# Minibinder variants against Rpo4

The target is DNA-directed RNA polymerase subunit Rpo4 from Archaeoglobi.

Target sequence: MTFKEVIEFQYITVAEAKEVLEKLVEKRKEIGELSFEARKTMNYLSAVAKLDAEKARELVDELEKLPHVTREIAIKIADILPDIPDEVRVVYAKERVTLTPEQIQEILDIVKKYKN

Starting binder: QEGLTVEEFLSPMEAAKFFILYFALYEENLPTETVESQIERRNSLASSIDDPVARKIFLKLASDFIKRVQ

Here is the predicted structure of the unmutated complex.
């Protein structure tokens, strides 16, 4: 994904952001030194992005099929990769929707398919 | 996720995404980039960040970057 594609989408998963930075870093290595801030950001993304970009996109697409999951919410879920109901509830804290236990478990079951 | 609540985890992630965008735009505008245009772009992107914790983290990353490249 190029940096212009990042601008057009405005919001992307952490895994997708890592892919973008990897391409920028490769270009920079051809001509010189990586800045401290870019290196720090790459180290952070490497620690937190648990899915590759393709799998993260697939997870967002699958989650978005659920009636209570917008793309913005799906992106947050794909970034967090929740293991327990409380982690799902945090994503919805500012929403005016209270999920049932069944709705929460449905989300967790989908996420589990993408976690190793 | 280790050692962080979900809320503490989301803000750094959002800031990192905006810093990557800032970095990509900086690279696109070389060699004509000025300190003033770098600051203006930093401020413009910061205004788009709704989460105040993420905004603060982004501002630090971008401001430190501006100092380093000058």
């Amino acid at each position: 994904m190029t940096f212009k594609e990042v601008i057009e989408f405005q919001y992307i998963t952490v895994a997708e952001a890592k892919e973008v930075l990897e391409k920028l870093v490769e270009k920079r290595k051809e001509i010189g030194e990586l800045s401290f801030e870019a290196r720090k950001t790459m180290n952070y993304l490497s620690a937190v992005a648990k899915l590759d970009a393709e799998k993260a996109r697939e997870l967002v697409d699958e989650l978005e099929k659920l009636p209570h999951v917008t793309r913005e919410i799906a992106i947050k879920i794909a970034d967090i990769l929740p293991d327990i109901p409380d982690e799902v509830r945090v994503v919805y804290a500012k929403e005016r929707v209270t999920l049932t236990p069944e709705q929460i478990q449905e989300i967790l079951d989908i996420v589990k398919k993408y976690k190793n | 996720q280790e050692g962080l609540t979900v809320e503490e985890f989301l803000s750094p992630m959002e800031a990192a995404k905006f810093f990557i965008l800032y970095f990509a735009l900086y690279e696109e505008n070389l060699p004509t980039e000025t300190v003033e245009s770098q600051i203006e772009r930093r401020n413009s992107l910061a205004s788009s960040i709704d989460d105040p914790v993420a905004r603060k983290i982004f501002l630090k990353l971008a401001s430190d970057f501006i100092k380093r490249v000058q």

All structures and binding outcomes here were computed, and none was measured.

## 1. M13E

Placed in the starting design, M13E was predicted to shift binding very unfavorably. In binder helix 1, M13 had nestled among target V14, Y44, V48 and D79, with a backbone hydrogen bond to Y44. The variant had no reliable bound arrangement, probably because glutamate brought a charge into greasy surroundings and next to an aspartate.

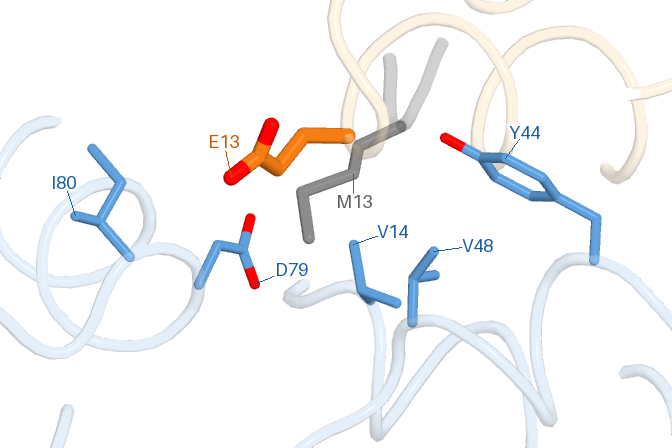
M13E with target V14, Y44, V48 and D79, showing the old side chain in gray, the new in orange and target residues in blue. Only one of the repeated predictions is pictured each time, with dashes for its possible hydrogen bonds; only those that persist from model to model count as bonds in the text.

## 2. R68Y

In silico, R68Y lowered affinity relative to the starting design. R68, in binder helix 3, had rested against target F36 and formed a salt bridge with target E37. Tyrosine cannot supply that charge pairing, which may be why the binder's placement became uncertain.

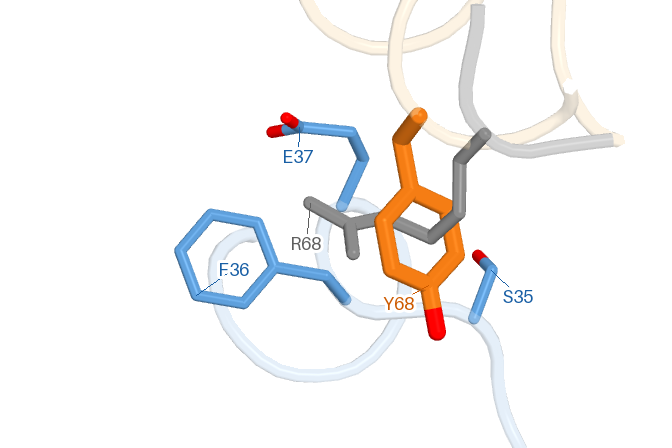
R68Y beside target S35, F36 and E37.

## 3. L21F and F65R

Together, L21F and F65R were likely a major setback from the start. Binder L21 had touched target V6, while binder F65 lay against target S35 and E37. No convincing complex emerged. A bulkier ring at 21 or the missing ring at 65 could each have spoiled the fit.

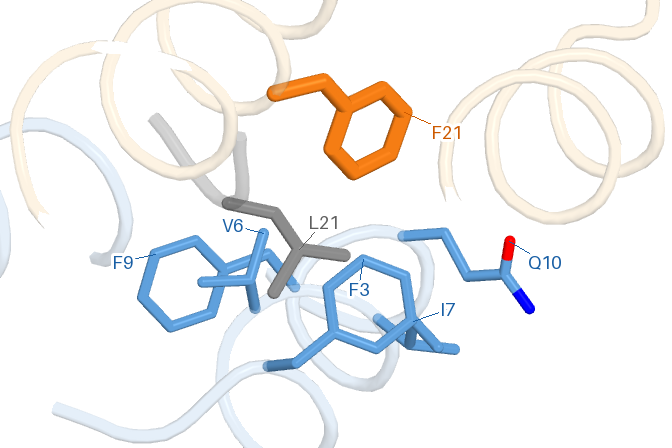
L21F among target F3, V6, I7, F9 and Q10.

## 4. L30P and S48R

Relative to the starting design, L30P with S48R strengthened the predicted association, and both were carried forward. Binder loop residue L30 had grazed target R28, whereas proline made no lasting contact. In helix 2, arginine just reached target V6, I7 and Q10, where serine had no stable partner. Binder L61 also settled against target E37. Longer reach or a stiffer loop might have helped, but neither mutation was tested alone.

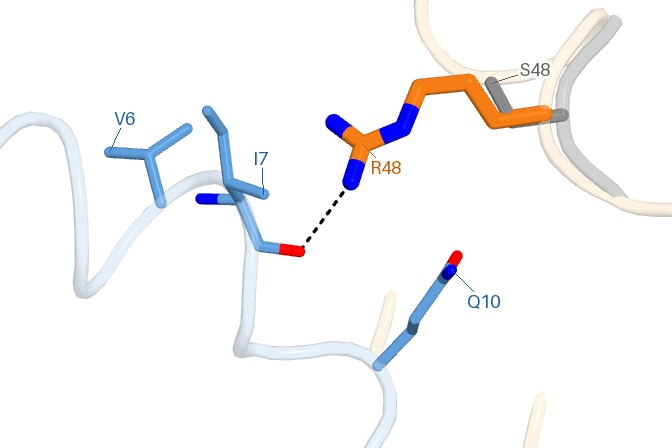
S48R with target V6, I7 and Q10.

## 5. L10I and F19R

Added to the best design so far, L10I and F19R shifted modelled binding sharply for the worse. Along binder helix 1, L10 had contacted target K76 and I80, and F19 had covered target E37 and T41. The variant could not be placed with confidence. Trading an aromatic face for a charge may have hurt, as may isoleucine's different branching.

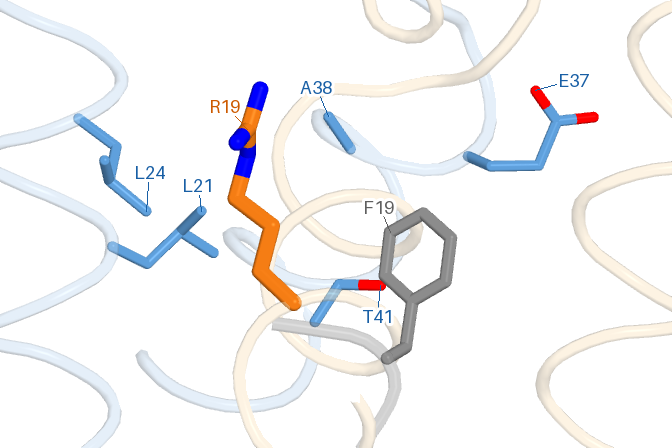
F19R, with the variant overlaid on the earlier design's pose, near target E37, A38 and T41.

## 6. R68E

By computation, R68E gave much lower affinity than the best design so far. Binder R68 had lain along target S35, F36 and E37, pairing with the glutamate's charge. Reversal left no dependable pose and presumably turned attraction into repulsion. Together with R68Y, this suggested that the positive charge mattered.

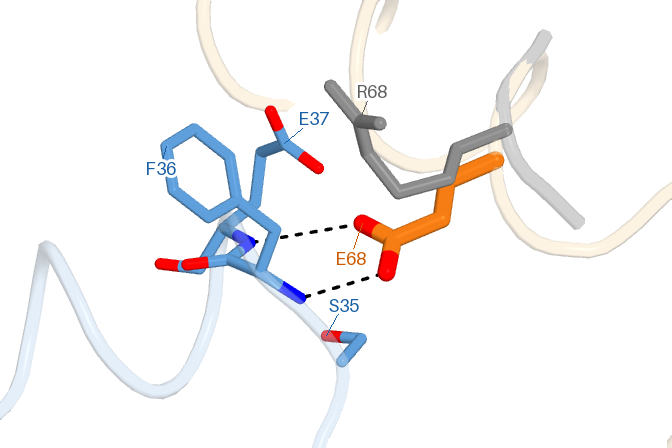
R68E next to target S35, F36 and E37.

## 7. F18V

F18V was likely a large step back from the best design so far. F18, in binder helix 1, had leaned on target Q10, and with valine the binding mode was unresolved. That modest contact hardly explained so large a loss; the ring may also have supported the binder's own fold.

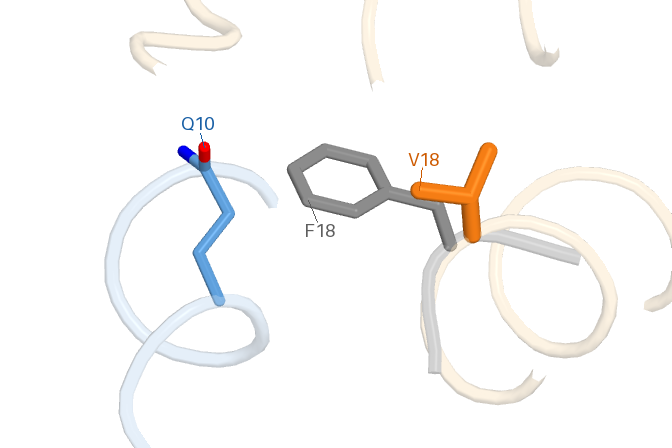
F18V and target Q10.

## 8. F19Y

Compared with the best design so far, F19Y greatly weakened the predicted association. Binder F19 had sat against target E37 and T41, and merely adding a hydroxyl left no trustworthy complex. The site perhaps offered neither room nor a hydrogen-bond partner for it.

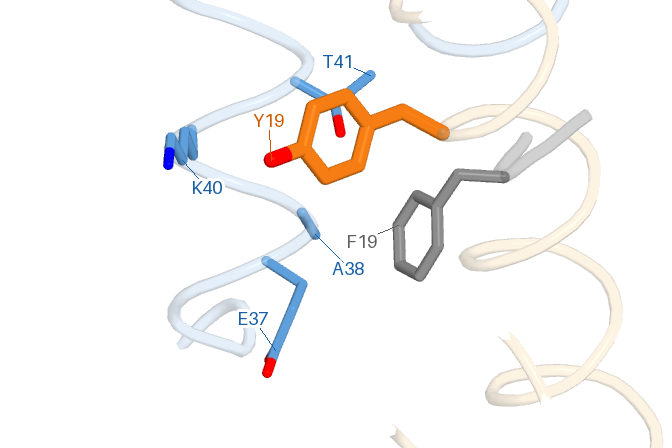
F19Y with target E37, A38, K40 and T41.

## 9. A16W

In the best design so far, A16W moved expected binding in a strongly unfavorable direction. The small A16 of binder helix 1 had fitted against target Y44. Tryptophan gave no well-defined pose, plausibly because its bulk held the helix away from the target.

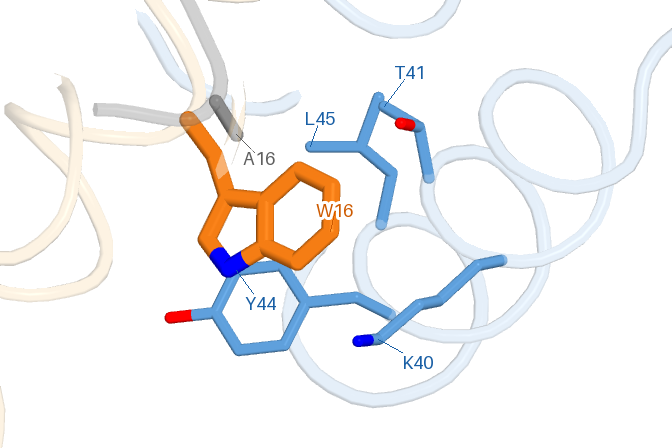
A16W near target K40, T41, Y44 and L45.

## 10. F9S

In silico, F9S cut affinity far below that of the best design so far. F9, in binder helix 1, had only brushed target Y44, D79 and I80, yet the serine variant found no clear placement. Such light contacts explained little, though serine may have been too short or too weak a helix former.

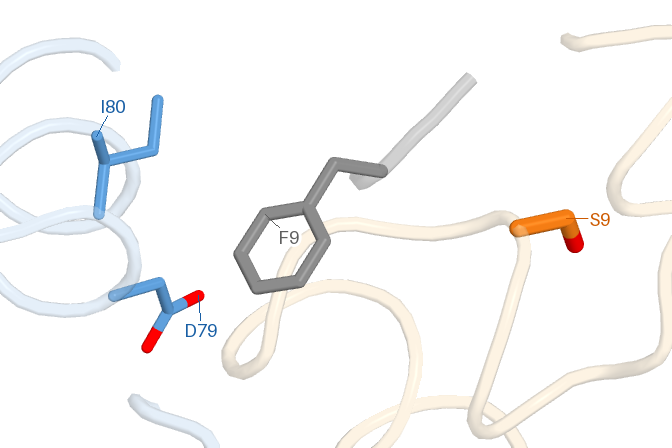
F9S, with the variant superposed on the earlier design's pose, beside target D79 and I80.

## 11. F9R

F9R was likely a large improvement on the best design so far, and it was kept. Where phenylalanine had skimmed the surface, binder R9 lay against target I80 and hydrogen bonded to its backbone. Binder R48 also gained a hydrogen bond to target Q10. Given the serine result, the position seemed to reward length combined with a hydrogen-bond donor, since polarity alone had not sufficed.

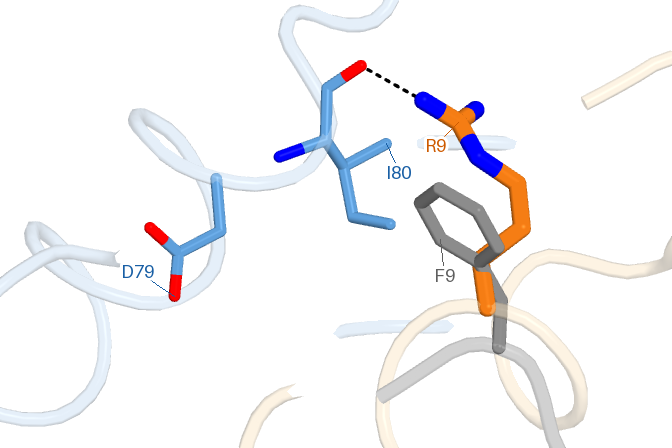
F9R beside target D79 and I80.

## 12. K17E and L61Y

Against the best design so far, now carrying R9, K17E with L61Y severely weakened the modelled association. K17, in binder helix 1, had touched target T13 and V14, hydrogen bonded to the target I12 backbone and formed a salt bridge with target D79. L61, in helix 3, had met target E37. The variant's pose was unreliable. Charge reversal near D79 was a plausible cause, but the tyrosine could also have contributed.

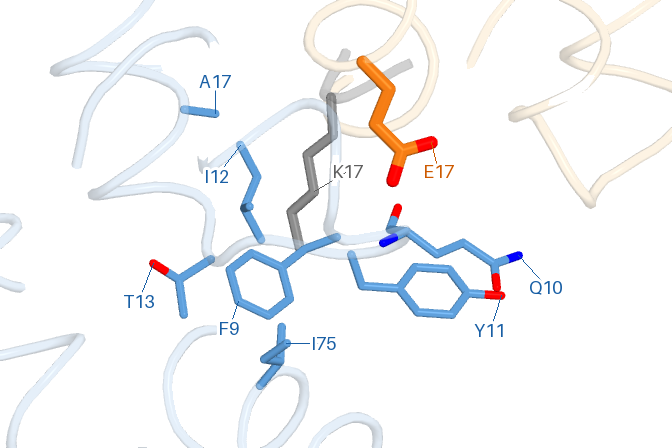
K17E with nearby target residues including I12, T13 and I75.

## 13. F23V and D64N

Introduced into the best design so far, F23V and D64N shifted predicted binding unfavorably. In binder helix 1, F23 had engaged target L21, L24 and A38, while valine scarcely reached L24. In helix 3, N64 stayed against target E37 without aspartate's like charge. Binder I20 gained contact with target V20, but binder E27 lost its packing against target R28, and binder R48 its hydrogen bond to target Q10. Lost hydrophobic contact may have outweighed any electrostatic relief, though the mutations were not separated.

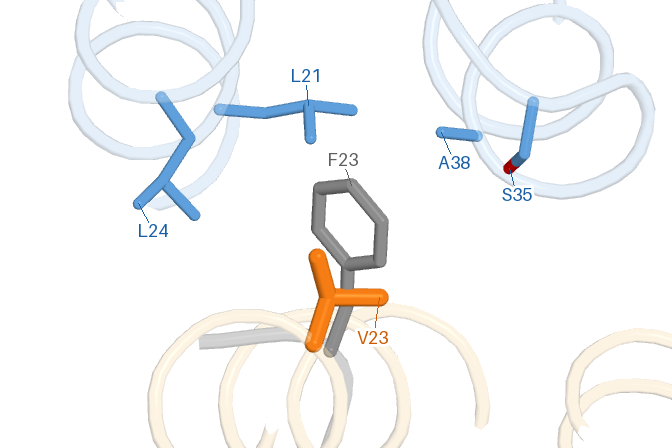
F23V among target L21, L24, S35 and A38.

## 14. A16L

A16L was computed to lower affinity steeply from the best design so far. Leucine kept alanine's contact with target Y44 and added target L45, but binder M13 lost its backbone hydrogen bond to Y44. As with tryptophan, extra bulk probably prevented the helices from approaching closely.

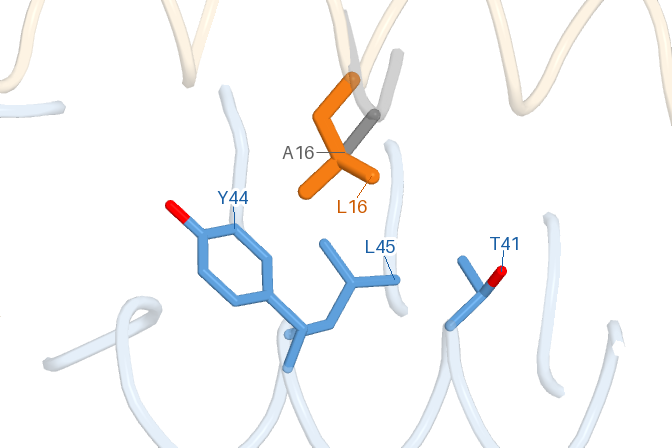
A16L against target T41, Y44 and L45.

## 15. V6F and A24I

V6F plus A24I, both in binder helix 1, was likely a serious setback for the best design so far. Binder F6 retained target I80, E87 and V90 and added P82. Binder I24 retained target L24 and added target M1 and F9, while binder M13 picked up target I80. These added contacts did not explain the loss, although crowding at either site was possible.

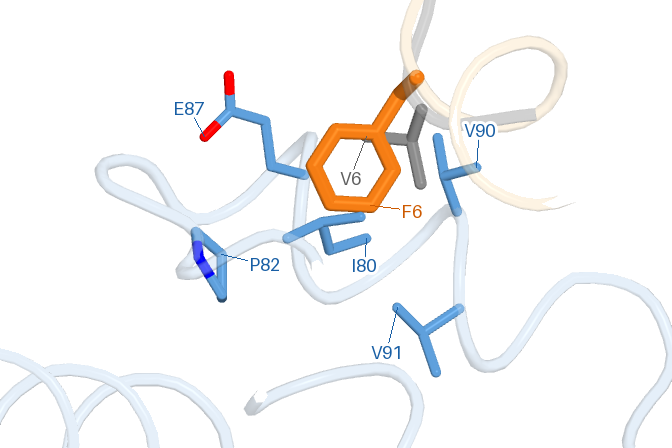
V6F with target I80, P82, E87 and V90.

## 16. I20V

Relative to the best design so far, I20V strengthened the computed association and was retained. In binder helix 1, isoleucine had contacted target F9, A17, L21 and T41; valine met target F9, V20 and L21. Binder A16 also reached target L45. Trimming the side chain perhaps let the helix seat more comfortably while staying hydrophobic.

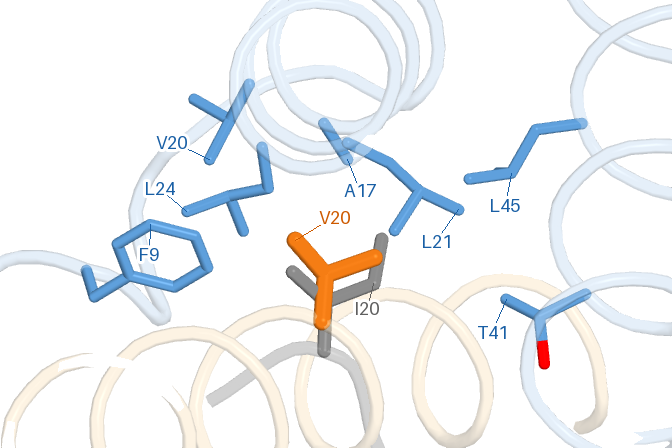
I20V among target F9, A17, V20, L21 and T41.

## 17. E7H

Placed in the best design so far, now carrying I20V, E7H shifted predicted binding very unfavorably. E7, in binder helix 1, had rested on target V90, whereas histidine only grazed target K94. Binder F18 and F19 lost contact with target Q10 and A38, respectively, and binder R48 lost its hydrogen bond to Q10. These distant losses suggested that the whole binder had shifted, for reasons the local contacts left unclear.

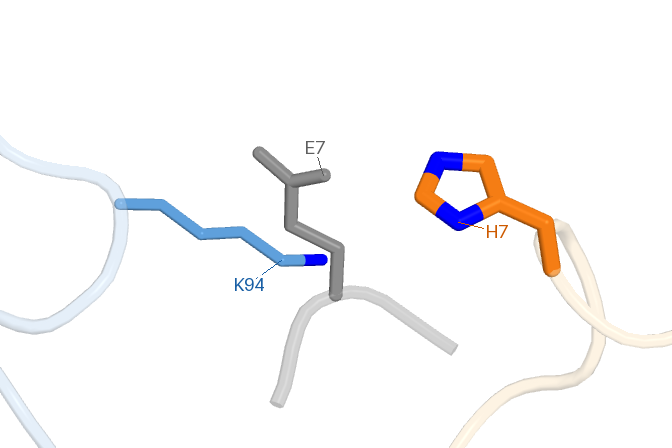
E7H near target K94, with the old binder overlaid on the new pose.

## The best design and what the predictions favor

The best design overall came from variant 16. It carried F9R, I20V, L30P and S48R, and was predicted to bind far better than the start, with a confidently modelled interface.

Final binder: QEGLTVEERLSPMEAAKFFVLYFALYEENPPTETVESQIERRNSLASRIDDPVARKIFLKLASDFIKRVQ

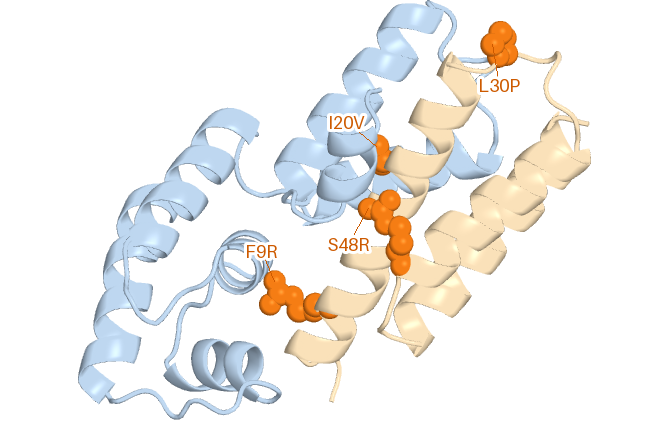
The final complex, with the target in pale blue, the binder in pale orange and side chains that differ from the start as orange spheres.

The predictions favored a closely fitted hydrophobic face on binder helix 1: methionine at 13, alanine at 16 against target Y44, phenylalanine at 18 and 19, and valine rather than isoleucine at 20. Binder V6, L10, L21, F23 and A24 extended that face, and L61 and F65 in helix 3 met target E37. These were changed only in paired mutations, so their individual needs remained less certain.

Around that core, the favored design used long, positively charged side chains: R9 to the backbone of target I80, K17 to target D79, R48 to target Q10 and the nearby backbone, and R68 to target E37. Single mutations supported the arginines at 9 and 68 most directly.

The predictions argued against acidic residues at binder positions 13 and 68, and probably 17. They also disfavored bulk at 16, a hydroxyl on the ring at 19, histidine at 7, and short replacements at 9, 18 and perhaps 23. Overall, they favored a snug nonpolar core with well-placed positive charges over simply adding more contact.